# A nanobody against a helical face of RsbW

An aspartate stands out among the alanines and leucines on one helical face of RsbW, a bacterial serine-protein kinase. A 113-residue nanobody was edited against this face, each round starting from the best design so far. The structures and binding effects described here are all computed estimates, and only experiments could confirm them.

Target sequence: MPSTQATRSPQRERRVVLTIPARSDYLVLTRLALAAICRAAEFELADVADLKLAVTEAAEAFMDEAPAAQRPPAAATRTLAIDFRLDRDALHIELSCPGGTGGRGLPELARAIITATVDEFDAGDDRLTLVKRLPSARV

Starting nanobody: EVQLVESGGGVVQPGGSLRLSCVASRIIISYQYNAWYRQTPGNQRDWLATILRNGGTLYADSVKGRFTVSRDNAKNTVYLQMNSLRPEDTALYYCRDLLSDYWGQGTLVTVSS

Numbering runs sequentially along each chain and follows no antibody scheme. In the starting model, the target's Asp50 formed a hydrogen bond with binder Tyr33 in CDR1 and a salt bridge with binder Arg53 in CDR2. The CDR3 residues Leu98 and Leu99 rested on target Leu53, while the binder's Trp47 and Leu58 met Leu109 on another target helix.

## The CDR2 loop and the CDR3 leucines

Round 1 tried Arg53His in CDR2, and the predicted effect was neutral. The arginine had touched target Ala46 and paired with Asp50. Histidine hydrogen-bonded to that aspartate instead, while binder Tyr31 picked up the alanine and Tyr33 gained a bond to the aspartate's backbone. These contacts may have offset the lost salt bridge. The edit was not kept.

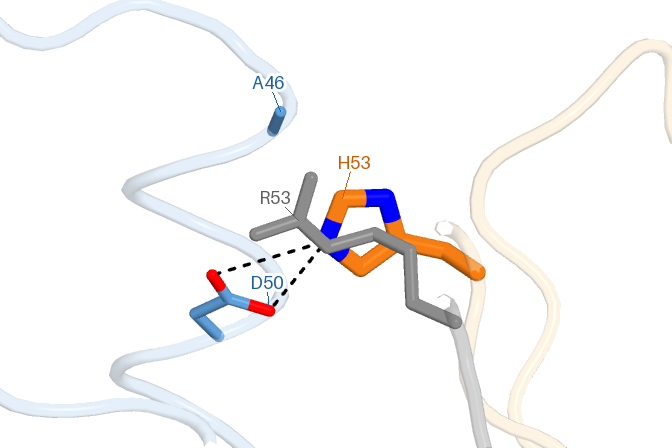
Arg53His beside target Ala46 and Asp50, with the old side chain gray, the new one orange and target residues blue. Dashes in these pictures mark polar contacts in a single prediction; only those that persist from model to model count as bonds in the text.

In round 2, Thr50Ser+Leu98Gln underperformed in silico and was dropped. Binder Thr50 in CDR2 had grazed target Leu109, and serine made no lasting contact. In CDR3, glutamine exchanged leucine's packing against target Leu53 for glancing contacts with Leu53, Glu57, Leu109 and Ile113. A polar amide probably suited this largely greasy patch poorly, though neither edit was tested alone.

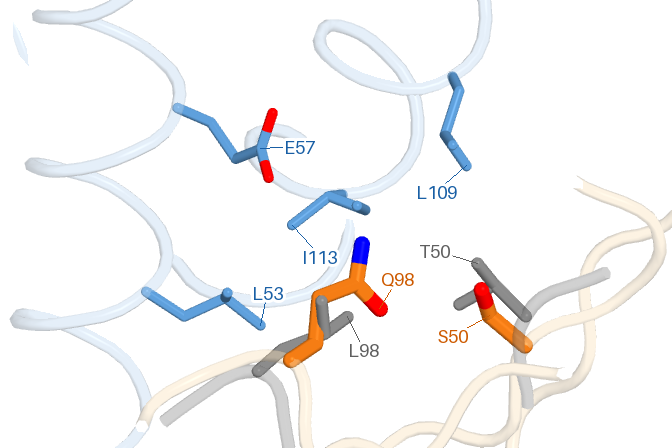
Thr50Ser+Leu98Gln, with target Leu53, Glu57, Leu109 and Ile113.

Round 3 brought Asn54Ser+Leu99Met, which was predicted to stabilize the complex. Neither residue at CDR2 position 54 held a steady target contact. In CDR3, methionine kept leucine's packing against target Lys52 and Leu53 but left Ala49. Elsewhere, framework Trp47 and the backbone of Asp61 engaged target Glu108, binder Tyr33 bonded to the backbone of target Asp50, and binder Arg53 lost its salt bridge. The benefit may have come from this broader settling, and cannot be assigned to either edit. Both were carried forward.

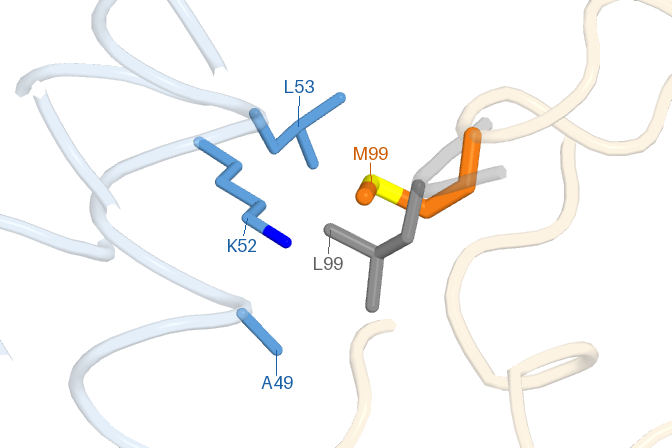
Leu99Met near target Ala49, Lys52 and Leu53.

## The surface around target Ala116

For Leu52Phe in round 4, the predicted effect was negative. This CDR2 leucine had only brushed target Ala116, whereas phenylalanine lay against Ile113 and Ala116. However, binder Leu58 lost target Ile113, and binder Tyr33 lost its contacts with target Ala49 and the Asp50 backbone. The ring seemed to make room for itself at its neighbors' expense, and leucine stayed.

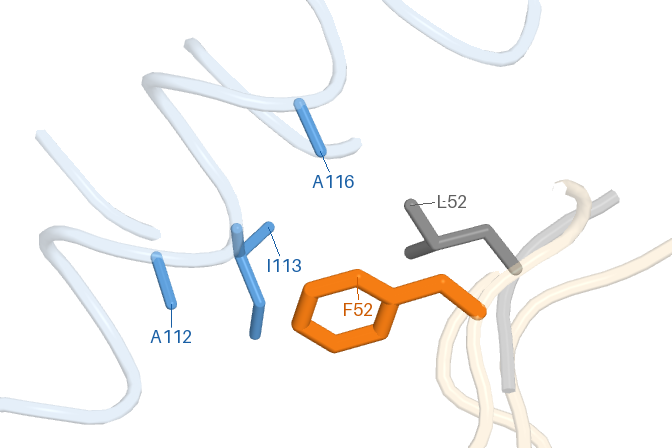
Leu52Phe beside target Ala112, Ile113 and Ala116.

Gly56Lys, in round 5, outperformed the best design so far in silico and was kept. Glycine had offered no steady contact from this part of CDR2, but lysine reached target Ala116. Lysine carries its charge on a long hydrocarbon stem that can pack against a small nonpolar residue, which plausibly explains the gain.

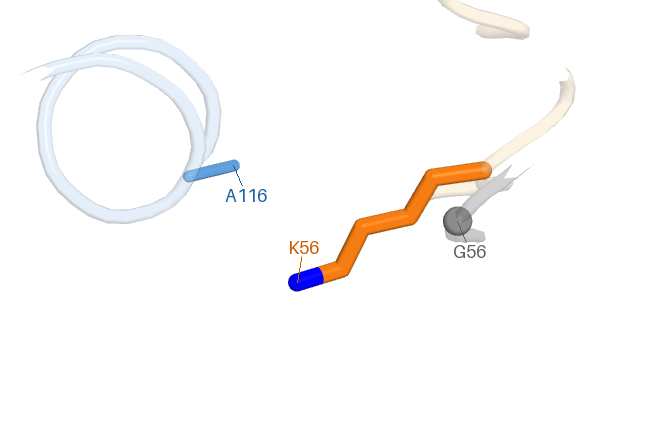
Gly56Lys and target Ala116.

## CDR1 and CDR2 beside target Asp50

Round 6 made Tyr33His in CDR1, and the result was superior by the score. Histidine preserved the packing against target Ala49, Asp50 and Leu53, but hydrogen-bonded to the backbone of Ala49 where tyrosine had bonded to Asp50. The smaller ring apparently let CDR2 settle closer: binder Leu52 now touched target Asp50, binder Arg53 reached target Ala49, and binder Ser54 bonded to the aspartate through both backbone and side chain. In this model, binder Lys56 hydrogen-bonded to the backbone of target Ala116. His33 joined the retained edits.

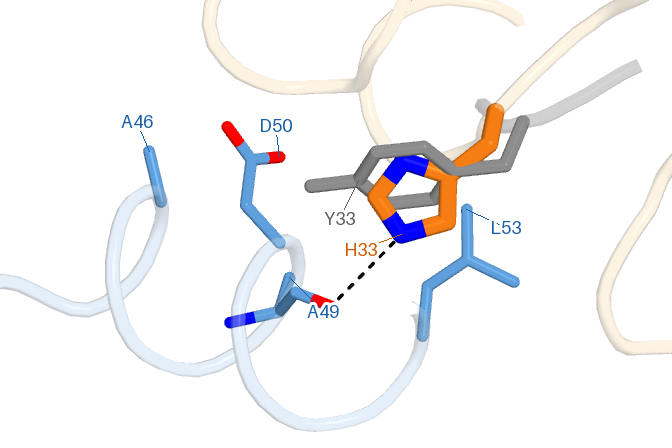
Tyr33His among target Ala46, Ala49, Asp50 and Leu53.

In round 7, Ser54Pro was predicted to destabilize the complex greatly and was discarded. Proline has neither a hydroxyl nor a backbone NH, so it could not reproduce serine's hydrogen bonds to target Asp50, and it found no other stable contact. Binder His33 also lost its bond to the target Ala49 backbone. The aspartate paired with binder His33 and Arg53 instead, evidently without making up the difference.

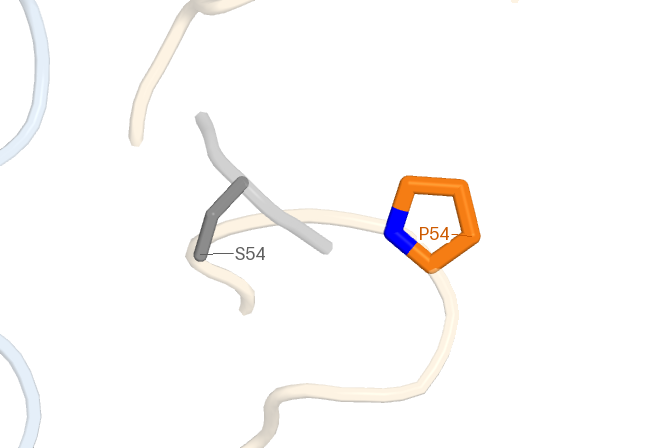
Ser54Pro, with the old binder laid onto the new pose and no target residue near enough to draw.

Round 8 tested Arg53Pro, which performed about the same in silico and was not adopted. Proline kept the contact with target Ala49 and gave up Ala46. Binder His33 lost some packing, while binder Leu98 gained target Leu109. The arginine no longer had a salt bridge to lose, which may be why removing its charge mattered little.

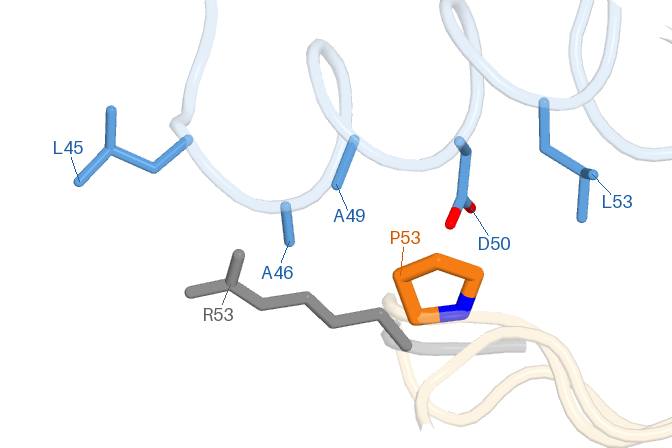
Arg53Pro with target Leu45, Ala46, Ala49, Asp50 and Leu53.

Ser54Tyr+Lys56Trp came in round 9, with a strongly negative predicted effect. Serine had bonded to target Asp50 and lysine to the backbone of target Ala116. The variant could not be placed reliably on the target, so its contacts are unknown. Large aromatic rings may have crowded CDR2, but neither edit can be singled out, and neither was kept.

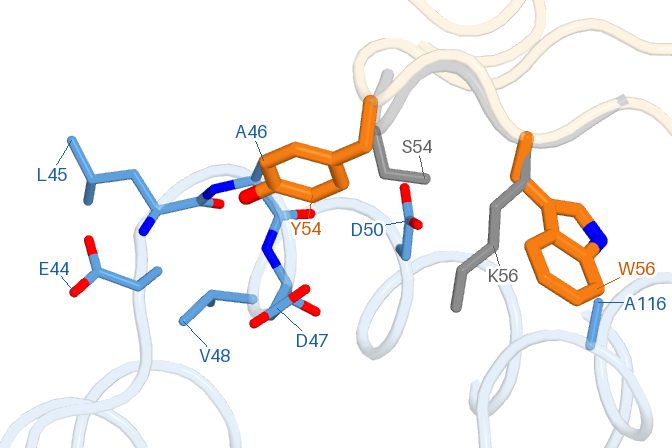
Ser54Tyr+Lys56Trp laid onto the earlier design's pose, near target residues including Ala46, Asp47, Asp50 and Ala116.

Round 10 tried Ser54Thr, which proved far inferior by the score and was set aside. Although threonine retains a hydroxyl, it lost serine's bonds to target Asp50 and made no consistent contact. Binder His33 also let go of target Ala49 and stopped packing against Asp50. Threonine's extra methyl group probably did not fit the local geometry, a reminder that similar chemistry does not guarantee a similar fit.

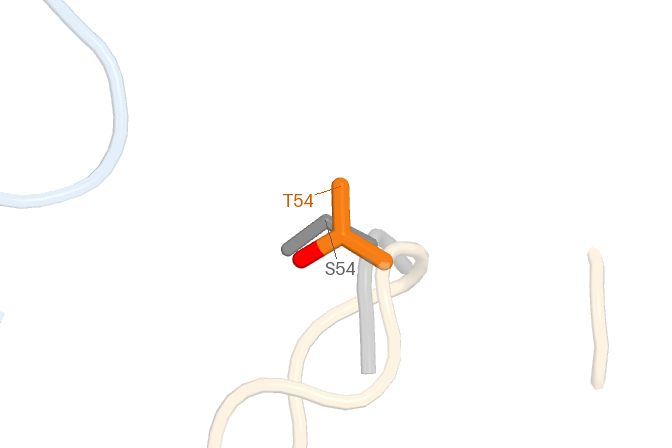
Ser54Thr, with the old binder superimposed on the new pose and no target residue within drawing range.

## The loops across both target helices

In round 11, Leu52Phe+Leu58Tyr underperformed in silico, and both CDR2 leucines stayed. Binder position 52 left target Asp50 for Ala112, Ile113 and Ala116, while position 58 kept target Ala112 and traded Ile113 for Ala116. The nanobody shifted, and its His33 lost target Ala49. This resembled the earlier phenylalanine result, although the tyrosine's own effect was not isolated here.

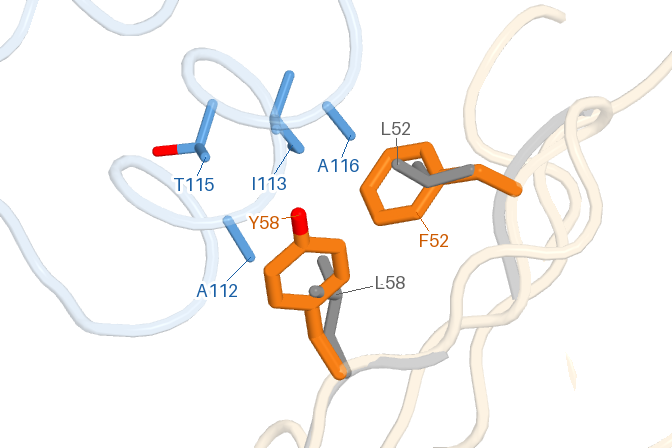
Leu52Phe+Leu58Tyr, with the old binder laid onto the new pose, beside target Ala112, Ile113, Thr115 and Ala116.

The edit in round 12, Ser54Met, was predicted to destabilize the complex severely and was rejected. Methionine touched target Ala46, but the hydrogen bonds from this position to Asp50 disappeared. Binder Leu52 also lost that aspartate, and binder His33 lost target Ala49. A long nonpolar side chain seemed a poor substitute for a compact donor beside a carboxylate.

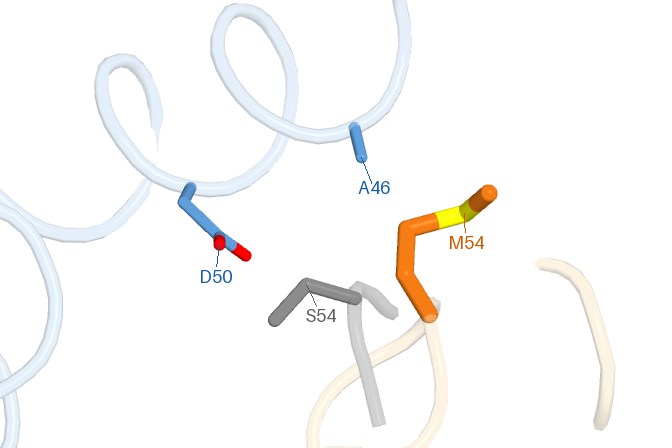
Ser54Met near target Ala46 and Asp50.

Round 13 combined His33Tyr+Ser54Ala and underperformed by a wide margin in silico. The restored tyrosine bonded to target Asp50 and touched Leu53, but lacked histidine's hold on Ala49. Alanine, with no hydroxyl, made no steady contact, and the binder's Leu52 and Arg53 lost target Asp50 and Ala49, respectively. The arrangement from round 6 appeared to come undone, though the cost cannot be divided between the edits. Neither was retained.

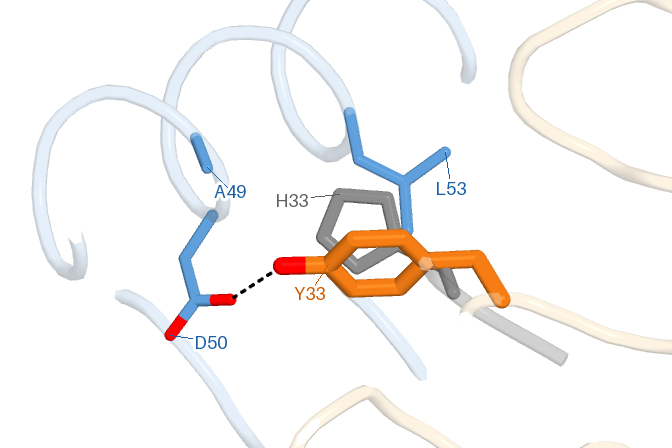
His33Tyr with target Ala49, Asp50 and Leu53.

Round 14 applied Leu52Phe alone, now alongside His33, and the predicted effect was strongly negative. Phenylalanine again left target Asp50 for Ala112, Ile113 and Ala116, and the pose moved. Binder His33 lost target Ala49, although it and binder Arg53 gained polar contacts with the aspartate. Every variant carrying this ring had fared worse, suggesting that its bulk disturbed the neighboring contacts. Leucine remained.

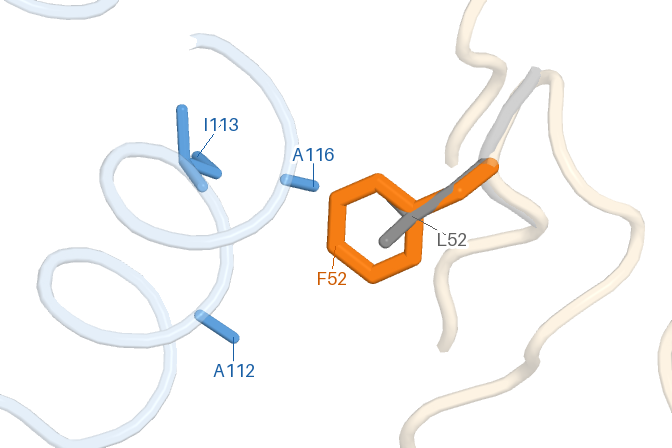
Leu52Phe, with the old binder overlaid on the new pose, near target Ala112, Ile113 and Ala116.

With Arg53Phe in round 15, predicted stability was essentially unchanged. Phenylalanine maintained arginine's contacts with target Ala46 and Ala49 and added Leu45, yet the extra packing brought no clear benefit. As histidine and proline had suggested, this position appeared to tolerate very different side chains. Arginine was left in place.

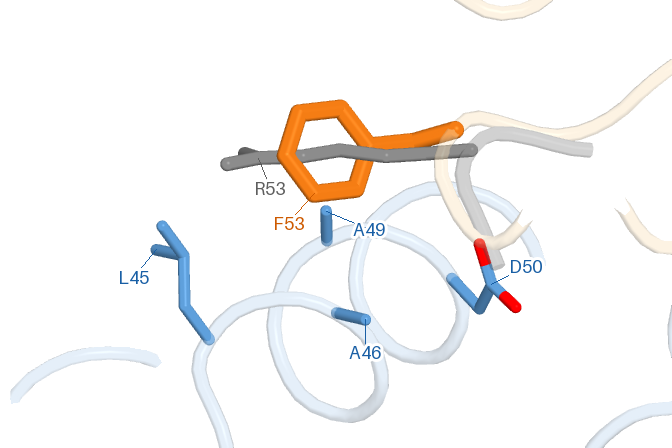
Arg53Phe beside target Leu45, Ala46, Ala49 and Asp50.

Round 16 paired Leu52Val+Arg53Pro, which was far inferior by the score and was not kept. Valine touched target Leu53 and Thr117 instead of Asp50, and proline lay against target Ala49, Asp50 and Leu53, leaving Ala46. Binder His33 lost its contacts with target Ala49 and Asp50. Because proline alone had been neutral, the shorter, branched valine probably caused the loss, either by itself or together with proline.

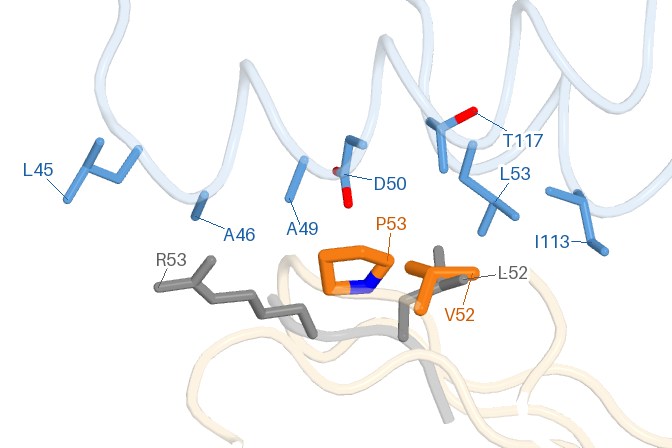
Leu52Val+Arg53Pro among target residues including Ala46, Ala49, Asp50, Leu53 and Thr117.

## The whole interface

The best design overall emerged in round 6 and carried Tyr33His+Asn54Ser+Gly56Lys+Leu99Met. It far outperformed the starting nanobody in silico, and its interface was predicted with confidence.

Final nanobody: EVQLVESGGGVVQPGGSLRLSCVASRIIISYQHNAWYRQTPGNQRDWLATILRSGKTLYADSVKGRFTVSRDNAKNTVYLQMNSLRPEDTALYYCRDLMSDYWGQGTLVTVSS

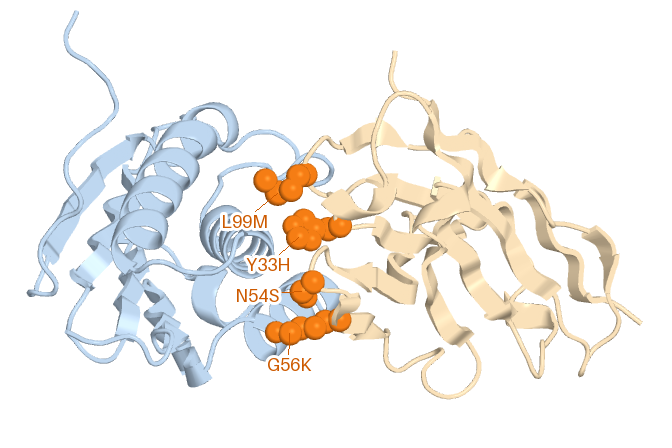
The whole final complex, with the target pale blue, the binder pale orange and the side chains that differ from the start as orange spheres.

The predictions favored a close fit around target Ala49 and Asp50, built from binder His33, Leu52 and Ser54. Position 33 did best with a compact ring able to bond to the target backbone, position 52 with leucine's moderate nonpolar bulk, and position 54 with a small side chain bearing a hydroxyl and a free backbone NH. Binder position 53 was permissive, and a salt bridge there appeared dispensable.

Around this center, the models favored lysine at binder position 56 reaching target Ala116, and nonpolar side chains at binder positions 98 and 99 over target Leu53. Binder Trp47 and Leu58 covered the target's Leu109, Ala112 and Ile113. The backbone of binder Asp61 bonded to target Glu108 despite their like charges, though neither Trp47 nor Asp61 was varied.

The predictions argued against replacing binder Ser54, placing phenylalanine at position 52 and, less certainly, using valine at 52 or glutamine at 98. On this face of RsbW, they did not favor extra packing when it came at the cost of the hydrogen bonds from the binder's His33 and Ser54.